Q: The target is a DUF721 domain-containing protein from Acidobacteriota.

Target sequence: MASALRRARAGEGPVLAWPLACGSTVAERTRAVDFAQGVLRVEVPDVGWRKELQSFAPQYLAVINRYVGESVKRIEFILAGQQLADRADKNGRSTRV

Starting nanobody, numbered sequentially along the chain: DVQLQASGGGSVQAGGSLRLSCVASQNIFSKYFLGWYRQVPGSQRERVALIHGGNINYAGSVEGRFTISRDNAKNSIYLQMNNLKPEDSAVYYCRALYSGDYWGQGTQVTVSS

Predicted complex (target, then binder):
């Protein structure tokens, strides 16, 4: 994997490394879409996912930078669909507080 | 559907300890973001501790005093709370997030000075 990442075009390395850094269960529901000016942009399903992934972003960043040799400065989590995200906190909620 | 049951709250004096438990109705721990949140009346729920895969995150206000753990065989997560302070008083909720977003009913923690 590391050799293939080193042969990728400039800017592709961090995008390709995202699944390795976040693990398969997160990779199933996210998509790295762009890397520019030190910022890796990752699509997430909803606001809840964005908040949780933001909490783990330093750990993901450290792993990405070990693979790609490039300096990724931060990860930006972006929503894939706003209308779906607006209704997600009503889906599957089992208890009101 | 996933049901979460939180327990272990109570009243303690400042400096004391409590251990919260959260039991899931089915095995969700392999994929889900799991954690503890807390809320005082009039405020938003605040993240306390999260666990996913091999990664753990604590709120700065509790780091070094609280420990999240899990027991996959019992479908449970725990929050060990040491050196409790009056500002830790809140309702504590467990949460499981993946394809669904599930919350426990909460358990009250009250810390007296």

All structures and binding outcomes here are computational predictions, not assay results.

Suppose F33M+S99E is introduced into the binder. What happens to its binding?

A: It likely weakens sharply, and the mutant cannot be placed confidently. In the starting design, our template, Phe33 of CDR1 rests against the target's Val26, Trp49, Glu52, Leu53 and Phe56, while Ser99 of CDR3 only grazes the target's Arg29. Flexible methionine may fill that largely hydrophobic patch poorly, though the new glutamate could also contribute.

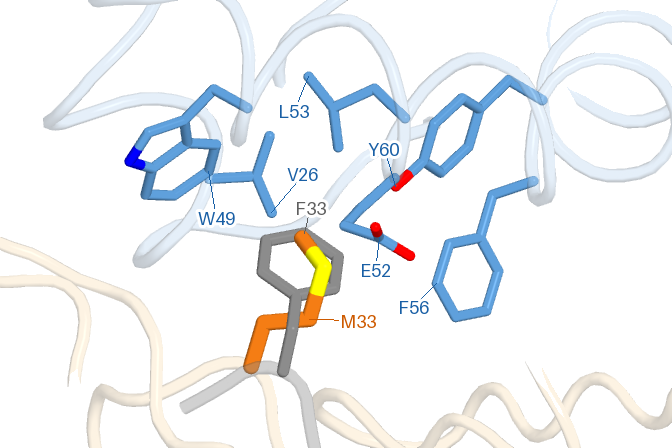
F33M near the target's Trp49, Leu53 and Phe56, with the old side chain gray, the new one orange and target residues blue. Here and below, any dashes link polar atoms that lie close in one sampled model; the discussion ignores those that don't recur across predictions.

Q: What happens to binding in the I56S+Y102T mutant?

A: It likely goes down. Binder position 56, in CDR2, hydrogen-bonds to the target's Gln59 through its backbone, and serine keeps that bond. Position 102, in CDR3, has no lasting contact either way. However, the binder's Tyr98 loses its packing and hydrogen bond with the target's Thr25, suggesting an indirect effect.

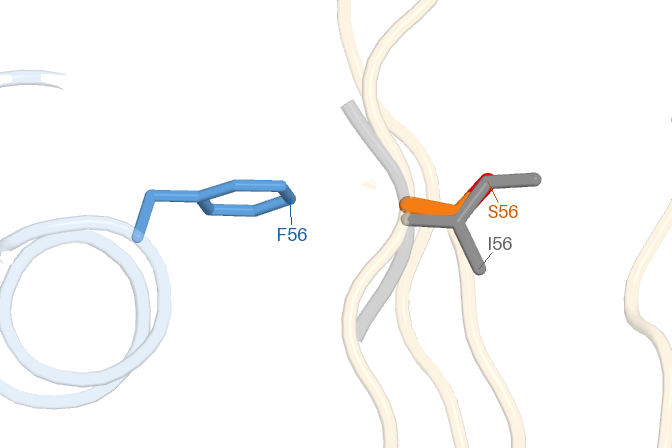
I56S beside the target's Phe56.

Q: Would F33Y+Y98F bind the target less well than the template?

A: Yes, it is predicted to bind far less well, with no reliable pose. The binder's Tyr98, in CDR3, lies against the target's Thr25, Arg29 and Trp49 and hydrogen-bonds to all of Thr25, Glu28 and Trp49. Phenylalanine lacks its polar hydroxyl, while tyrosine at 33 adds one in mostly nonpolar surroundings. Either could be costly.

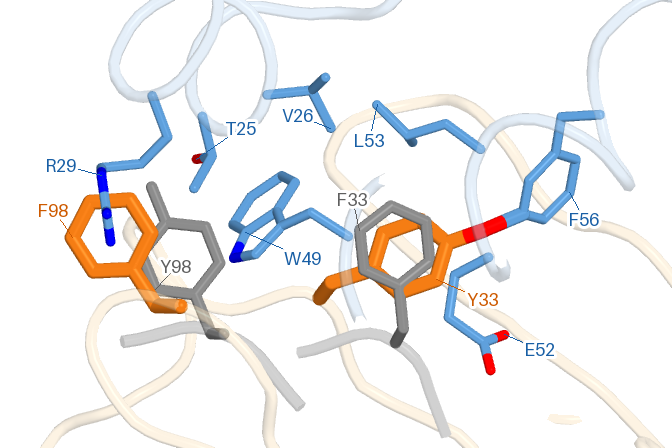
F33Y+Y98F with the target's Thr25, Arg29, Trp49 and Phe56.

Q: Evaluate the effect of K31L+I51M on affinity for the target.

A: Predicted affinity drops steeply, and no dependable complex emerges. The binder's Lys31, in CDR1, touches the target's Thr25 and forms a salt bridge with Glu28. Ile51, in CDR2, only brushes the target's Phe56. Leucine may suit that polar spot badly, or methionine may disturb CDR2; the pair leaves this open.

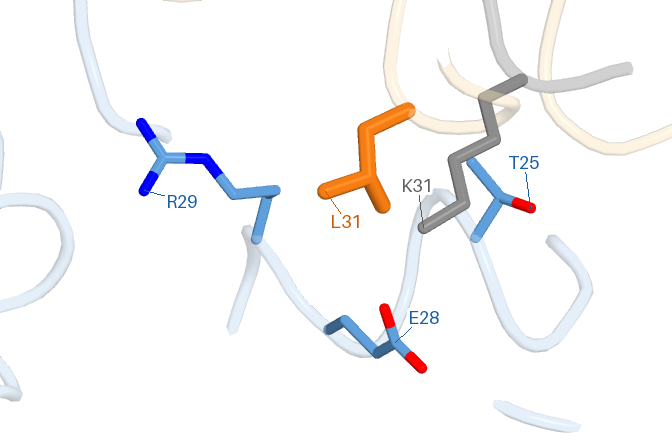
K31L near the target's Thr25, Glu28 and Arg29.

Q: Suppose the binder carries K31F+Y98G. How does its binding respond?

A: It probably weakens greatly, leaving the pose uncertain. Phenylalanine cannot pair with the target's Glu28 as Lys31 does, and glycine removes the ring that meets the target's Thr25, Arg29 and Trp49. Glycine may also loosen CDR3. Both replacements alter the same stretch of interface, so their effects are inseparable.

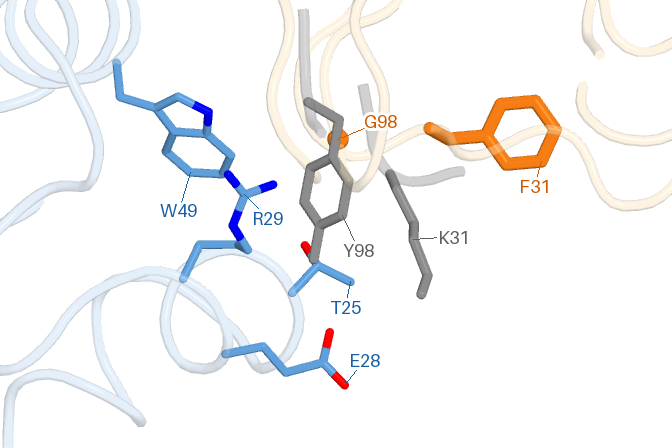
K31F+Y98G with the target's Thr25, Glu28, Arg29 and Trp49.

Q: What becomes of binding with S30G+Y98D?

A: It likely falls a long way, with no trustworthy placement. The binder's Ser30, in CDR1, hardly reaches the target's Thr25, so Tyr98 has more contacts to lose. Aspartate is too short to reproduce the ring's packing and brings negative charge near the target's Glu28, making it the likelier cause.

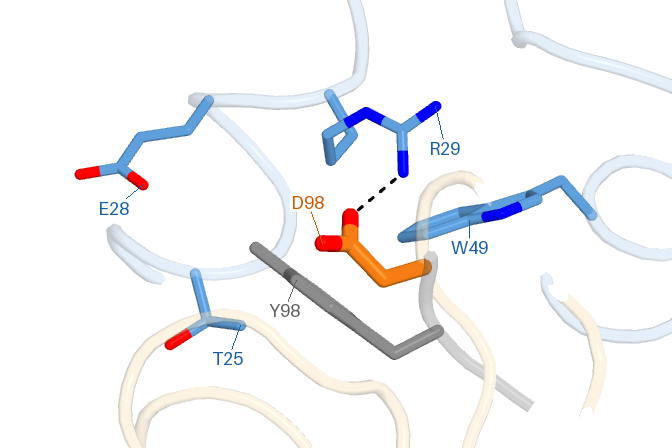
Y98D among the target's Thr25, Glu28, Arg29 and Trp49.

Q: Would L50V+G54V bind less well than the template?

A: No, it is predicted to bind better, and it becomes the template. Both replacements are in CDR2. Val50 meets the target's Glu52 and Phe56 just as leucine does, and binder position 54 makes no persistent contact before or after. The contacts do not explain the gain; a closer fit or stiffer loop is conceivable.

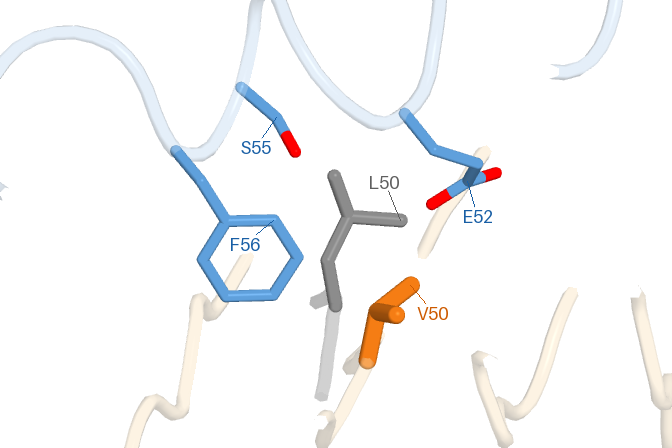
L50V beside the target's Glu52, Ser55 and Phe56.

Q: Evaluate the effect of Y98R+S99R on affinity.

A: Predicted affinity decreases greatly, and the binder has no convincing pose. Arginine might in principle pair with the target's Glu28, but it lacks the ring that Tyr98 lays against Thr25 and Trp49. Two new positive charges in CDR3 could also repel the target's Arg29.

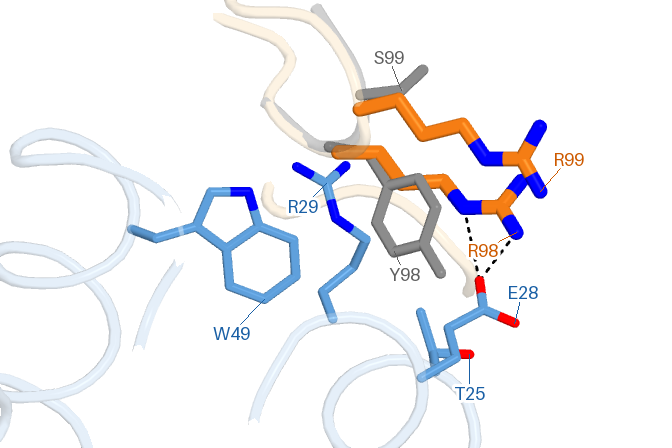
Y98R+S99R near the target's Thr25, Glu28, Arg29 and Trp49.

Q: Suppose L97Y+Y98Q is introduced. What happens to binding?

A: It probably weakens. In CDR3, Tyr97 keeps leucine's packing on the target's Gly48, Trp49 and Glu52, adding hydrogen bonds to Asp46 and the Trp49 backbone. Gln98, however, retains only its backbone bond to Trp49. The binder's Phe33 also leaves the target's Val26, and its His52 loses a bond to Thr25. The additions apparently cannot offset these losses.

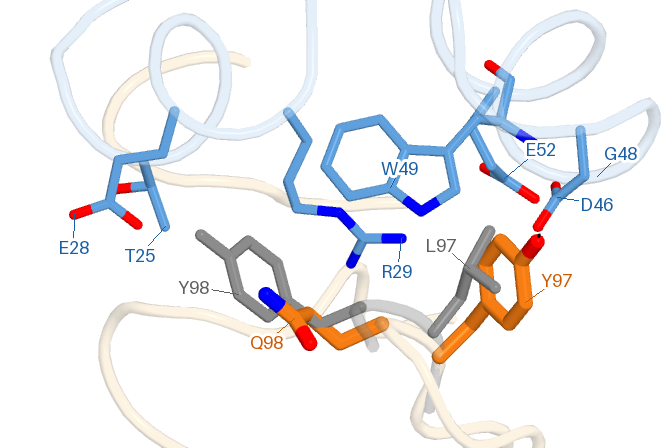
L97Y+Y98Q with the target's Thr25, Glu28, Asp46, Trp49 and Glu52.

Q: What happens to binding in the F33A+L97F mutant?

A: It likely plunges, and the model cannot settle on a pose. The binder's Phe33 and Leu97 both contact the target's Trp49 and Glu52. Alanine would leave a gap there that phenylalanine at 97 presumably cannot fill. Since a ring at 97 still permits a pose in L97Y+Y98Q, F33A is the stronger suspect.

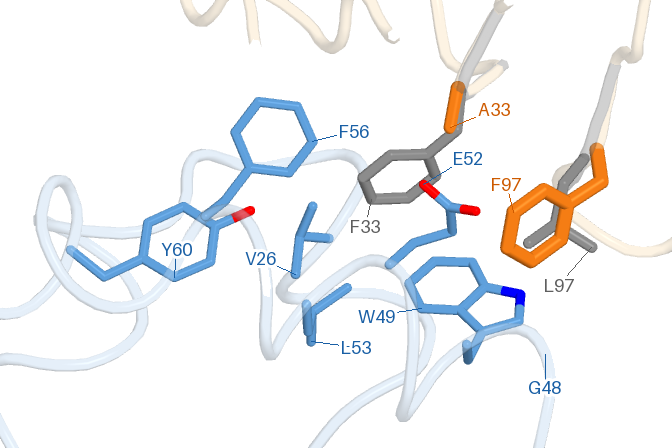
F33A+L97F laid onto the template's pose, near the target's Trp49, Glu52 and Phe56.

Q: Would F29S+N55Y bind less well than the template?

A: No, predicted binding improves, and this mutant becomes the template. In CDR2, Asn55 touches only the target's Phe56 and Gln59. Tyrosine also reaches Ala21, Tyr60 and Val63 and hydrogen-bonds to the Ala21 backbone. That broader coverage plausibly drives the gain, although F29S, in CDR1 and without steady target contact, is not tested alone. The gain comes despite the binder's Lys31 losing its salt bridge.

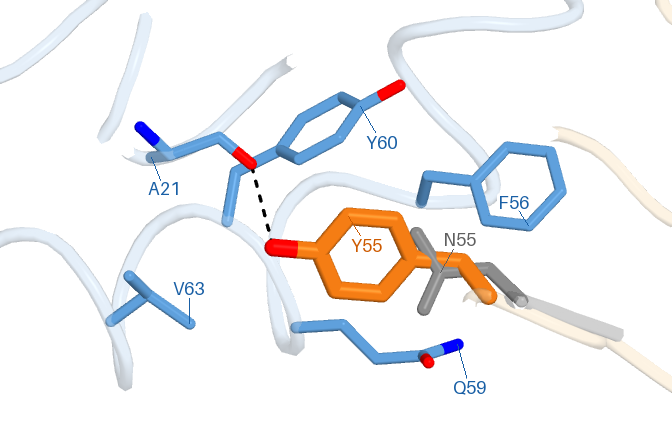
N55Y among the target's Ala21, Phe56, Gln59, Tyr60 and Val63.

Q: Evaluate the effect of Y55N+Y98G on affinity.

A: Expected affinity decreases sharply, with no credible pose. The binder gives up the extended reach of Tyr55 and the Tyr98 ring against the target's Thr25, Arg29 and Trp49. Earlier templates adopt a pose with Asn55, so glycine at 98 more likely accounts for the failure to find one.

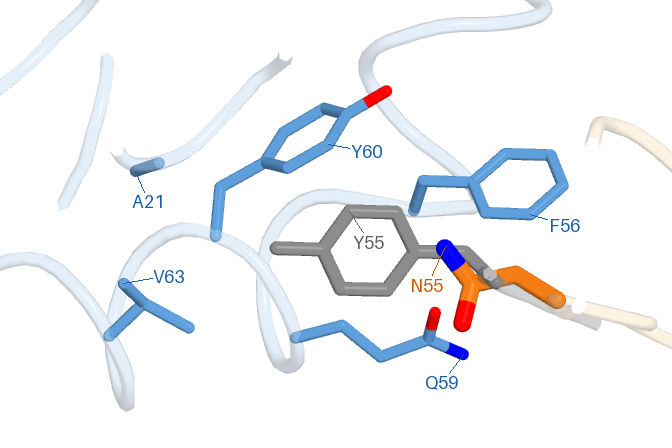
Y55N near the target's Ala21, Phe56, Tyr60 and Val63.

Q: Suppose the binder receives Y55E+S99F. What happens to its binding?

A: It probably weakens a great deal. Of Tyr55's contacts, glutamate keeps only the target's Phe56, and the binder's Asn57 stops packing against the target's Ser55. Phe99 skims the target's Arg29, as serine does. A charged side chain seems a poor substitute for a ring beside the target's Ala21, Tyr60 and Val63.

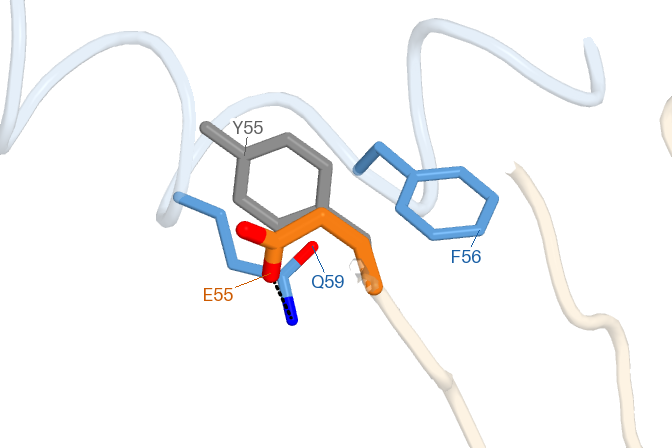
Y55E near the target's Phe56 and Gln59, with the old binder laid onto the new pose.

Q: What does binding do in the K31D+N57R mutant?

A: It likely goes far down. Asp31 still touches the target's Thr25 and gains a hydrogen bond to Ser24. In CDR2, Arg57 packs on the target's Ser55 and Phe56 but loses asparagine's bond to the Ser55 backbone. The binder's His52 switches from the target's Thr25 to Cys22, Phe56 and Tyr60, while its Ile56 and Tyr98 lose bonds to Gln59 and Thr25 respectively. Bulky arginine may be displacing CDR2, though aspartate could share the blame.

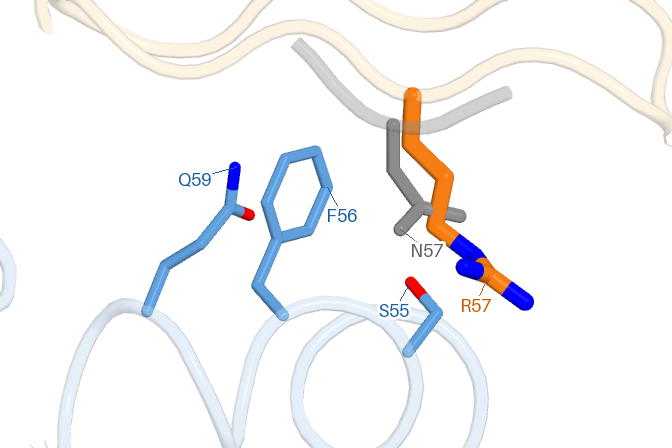
N57R beside the target's Ser55, Phe56 and Gln59.

Q: Would Y32A+H52N bind less well than the template?

A: No, it is expected to bind better, and it is the new template. In CDR1, Ala32 packs on the target's Thr25 and Trp49, where tyrosine has no stable contact. In CDR2, Asn52 trades histidine's contacts with the target's Thr25 and Val26 for Phe56 packing and a hydrogen bond to Tyr60. The binder's Lys31, Phe33 and Asn57 shed packing on Thr25, Val26 and Ser55 respectively. Together, the smaller side chains may let the loops seat better.

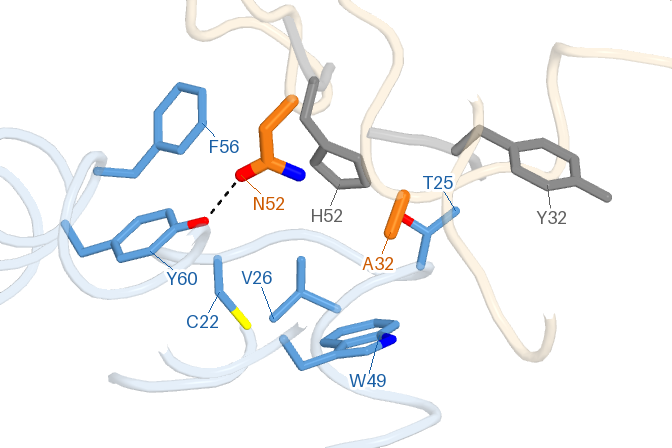
Y32A+H52N with the target's Thr25, Trp49, Phe56 and Tyr60.

Q: Evaluate the effect of F33K+Y55A on affinity.

A: Predicted affinity falls heavily, and no pose is well supported. Lysine puts a charge where the binder's Phe33 meets the target's Trp49, Leu53 and Phe56. Alanine cannot span the target's Phe56, Tyr60 and Val63 as Tyr55 does. Both replacements plausibly strip away important hydrophobic contact.

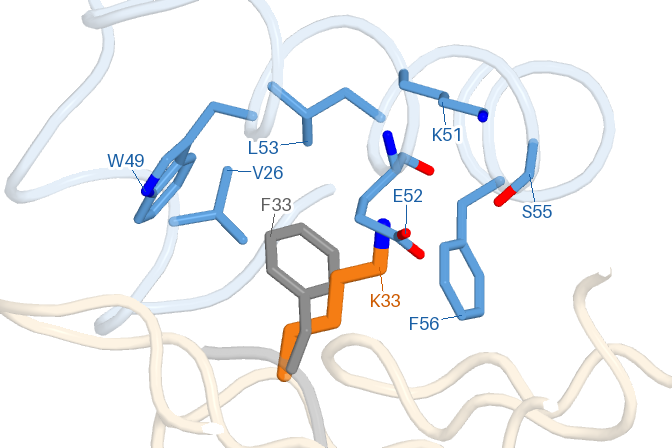
F33K laid onto the template's pose, near the target's Trp49, Glu52, Leu53 and Phe56.

Q: Which design comes out best overall?

A: The one carrying F29S+Y32A+L50V+H52N+G54V+N55Y. It is predicted to bind far better than the starting nanobody, with a confidently modelled interface.

Final sequence: DVQLQASGGGSVQAGGSLRLSCVASQNISSKAFLGWYRQVPGSQRERVAVINGVYINYAGSVEGRFTISRDNAKNSIYLQMNNLKPEDSAVYYCRALYSGDYWGQGTQVTVSS

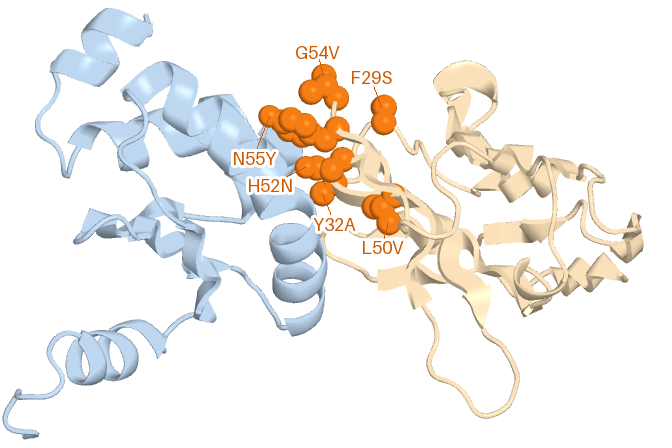
The final complex, with the target pale blue, the binder pale orange and side chains that differ from the start as orange spheres.

Q: What does this target want from a binder?

A: The predictions favor three aromatic anchors on its helical face: Phe33 against the target's Trp49, Leu53 and Phe56; Tyr98 against Thr25, Arg29 and Trp49, bonding to Glu28; and Tyr55 across Phe56, Gln59, Tyr60 and Val63, bonding to Ala21.

Around these, they favor compact binder residues: Ala32, Val50, Asn52 and Asn57, with Leu97 packing on the target's Trp49. Polar partners complete the modelled interface. The binder's Tyr37, Arg47 and Arg95 engage the target's Glu52, though none is varied here, and its Ile56 backbone and Asn57 bond to Gln59.

The predictions argue against shrinking or charging the anchors, or putting arginine at binder position 57. Even conservative replacements at 33 and 98 fare badly together. Because every replacement comes paired with another, these preferences are inferences from recurring patterns and modelled contacts.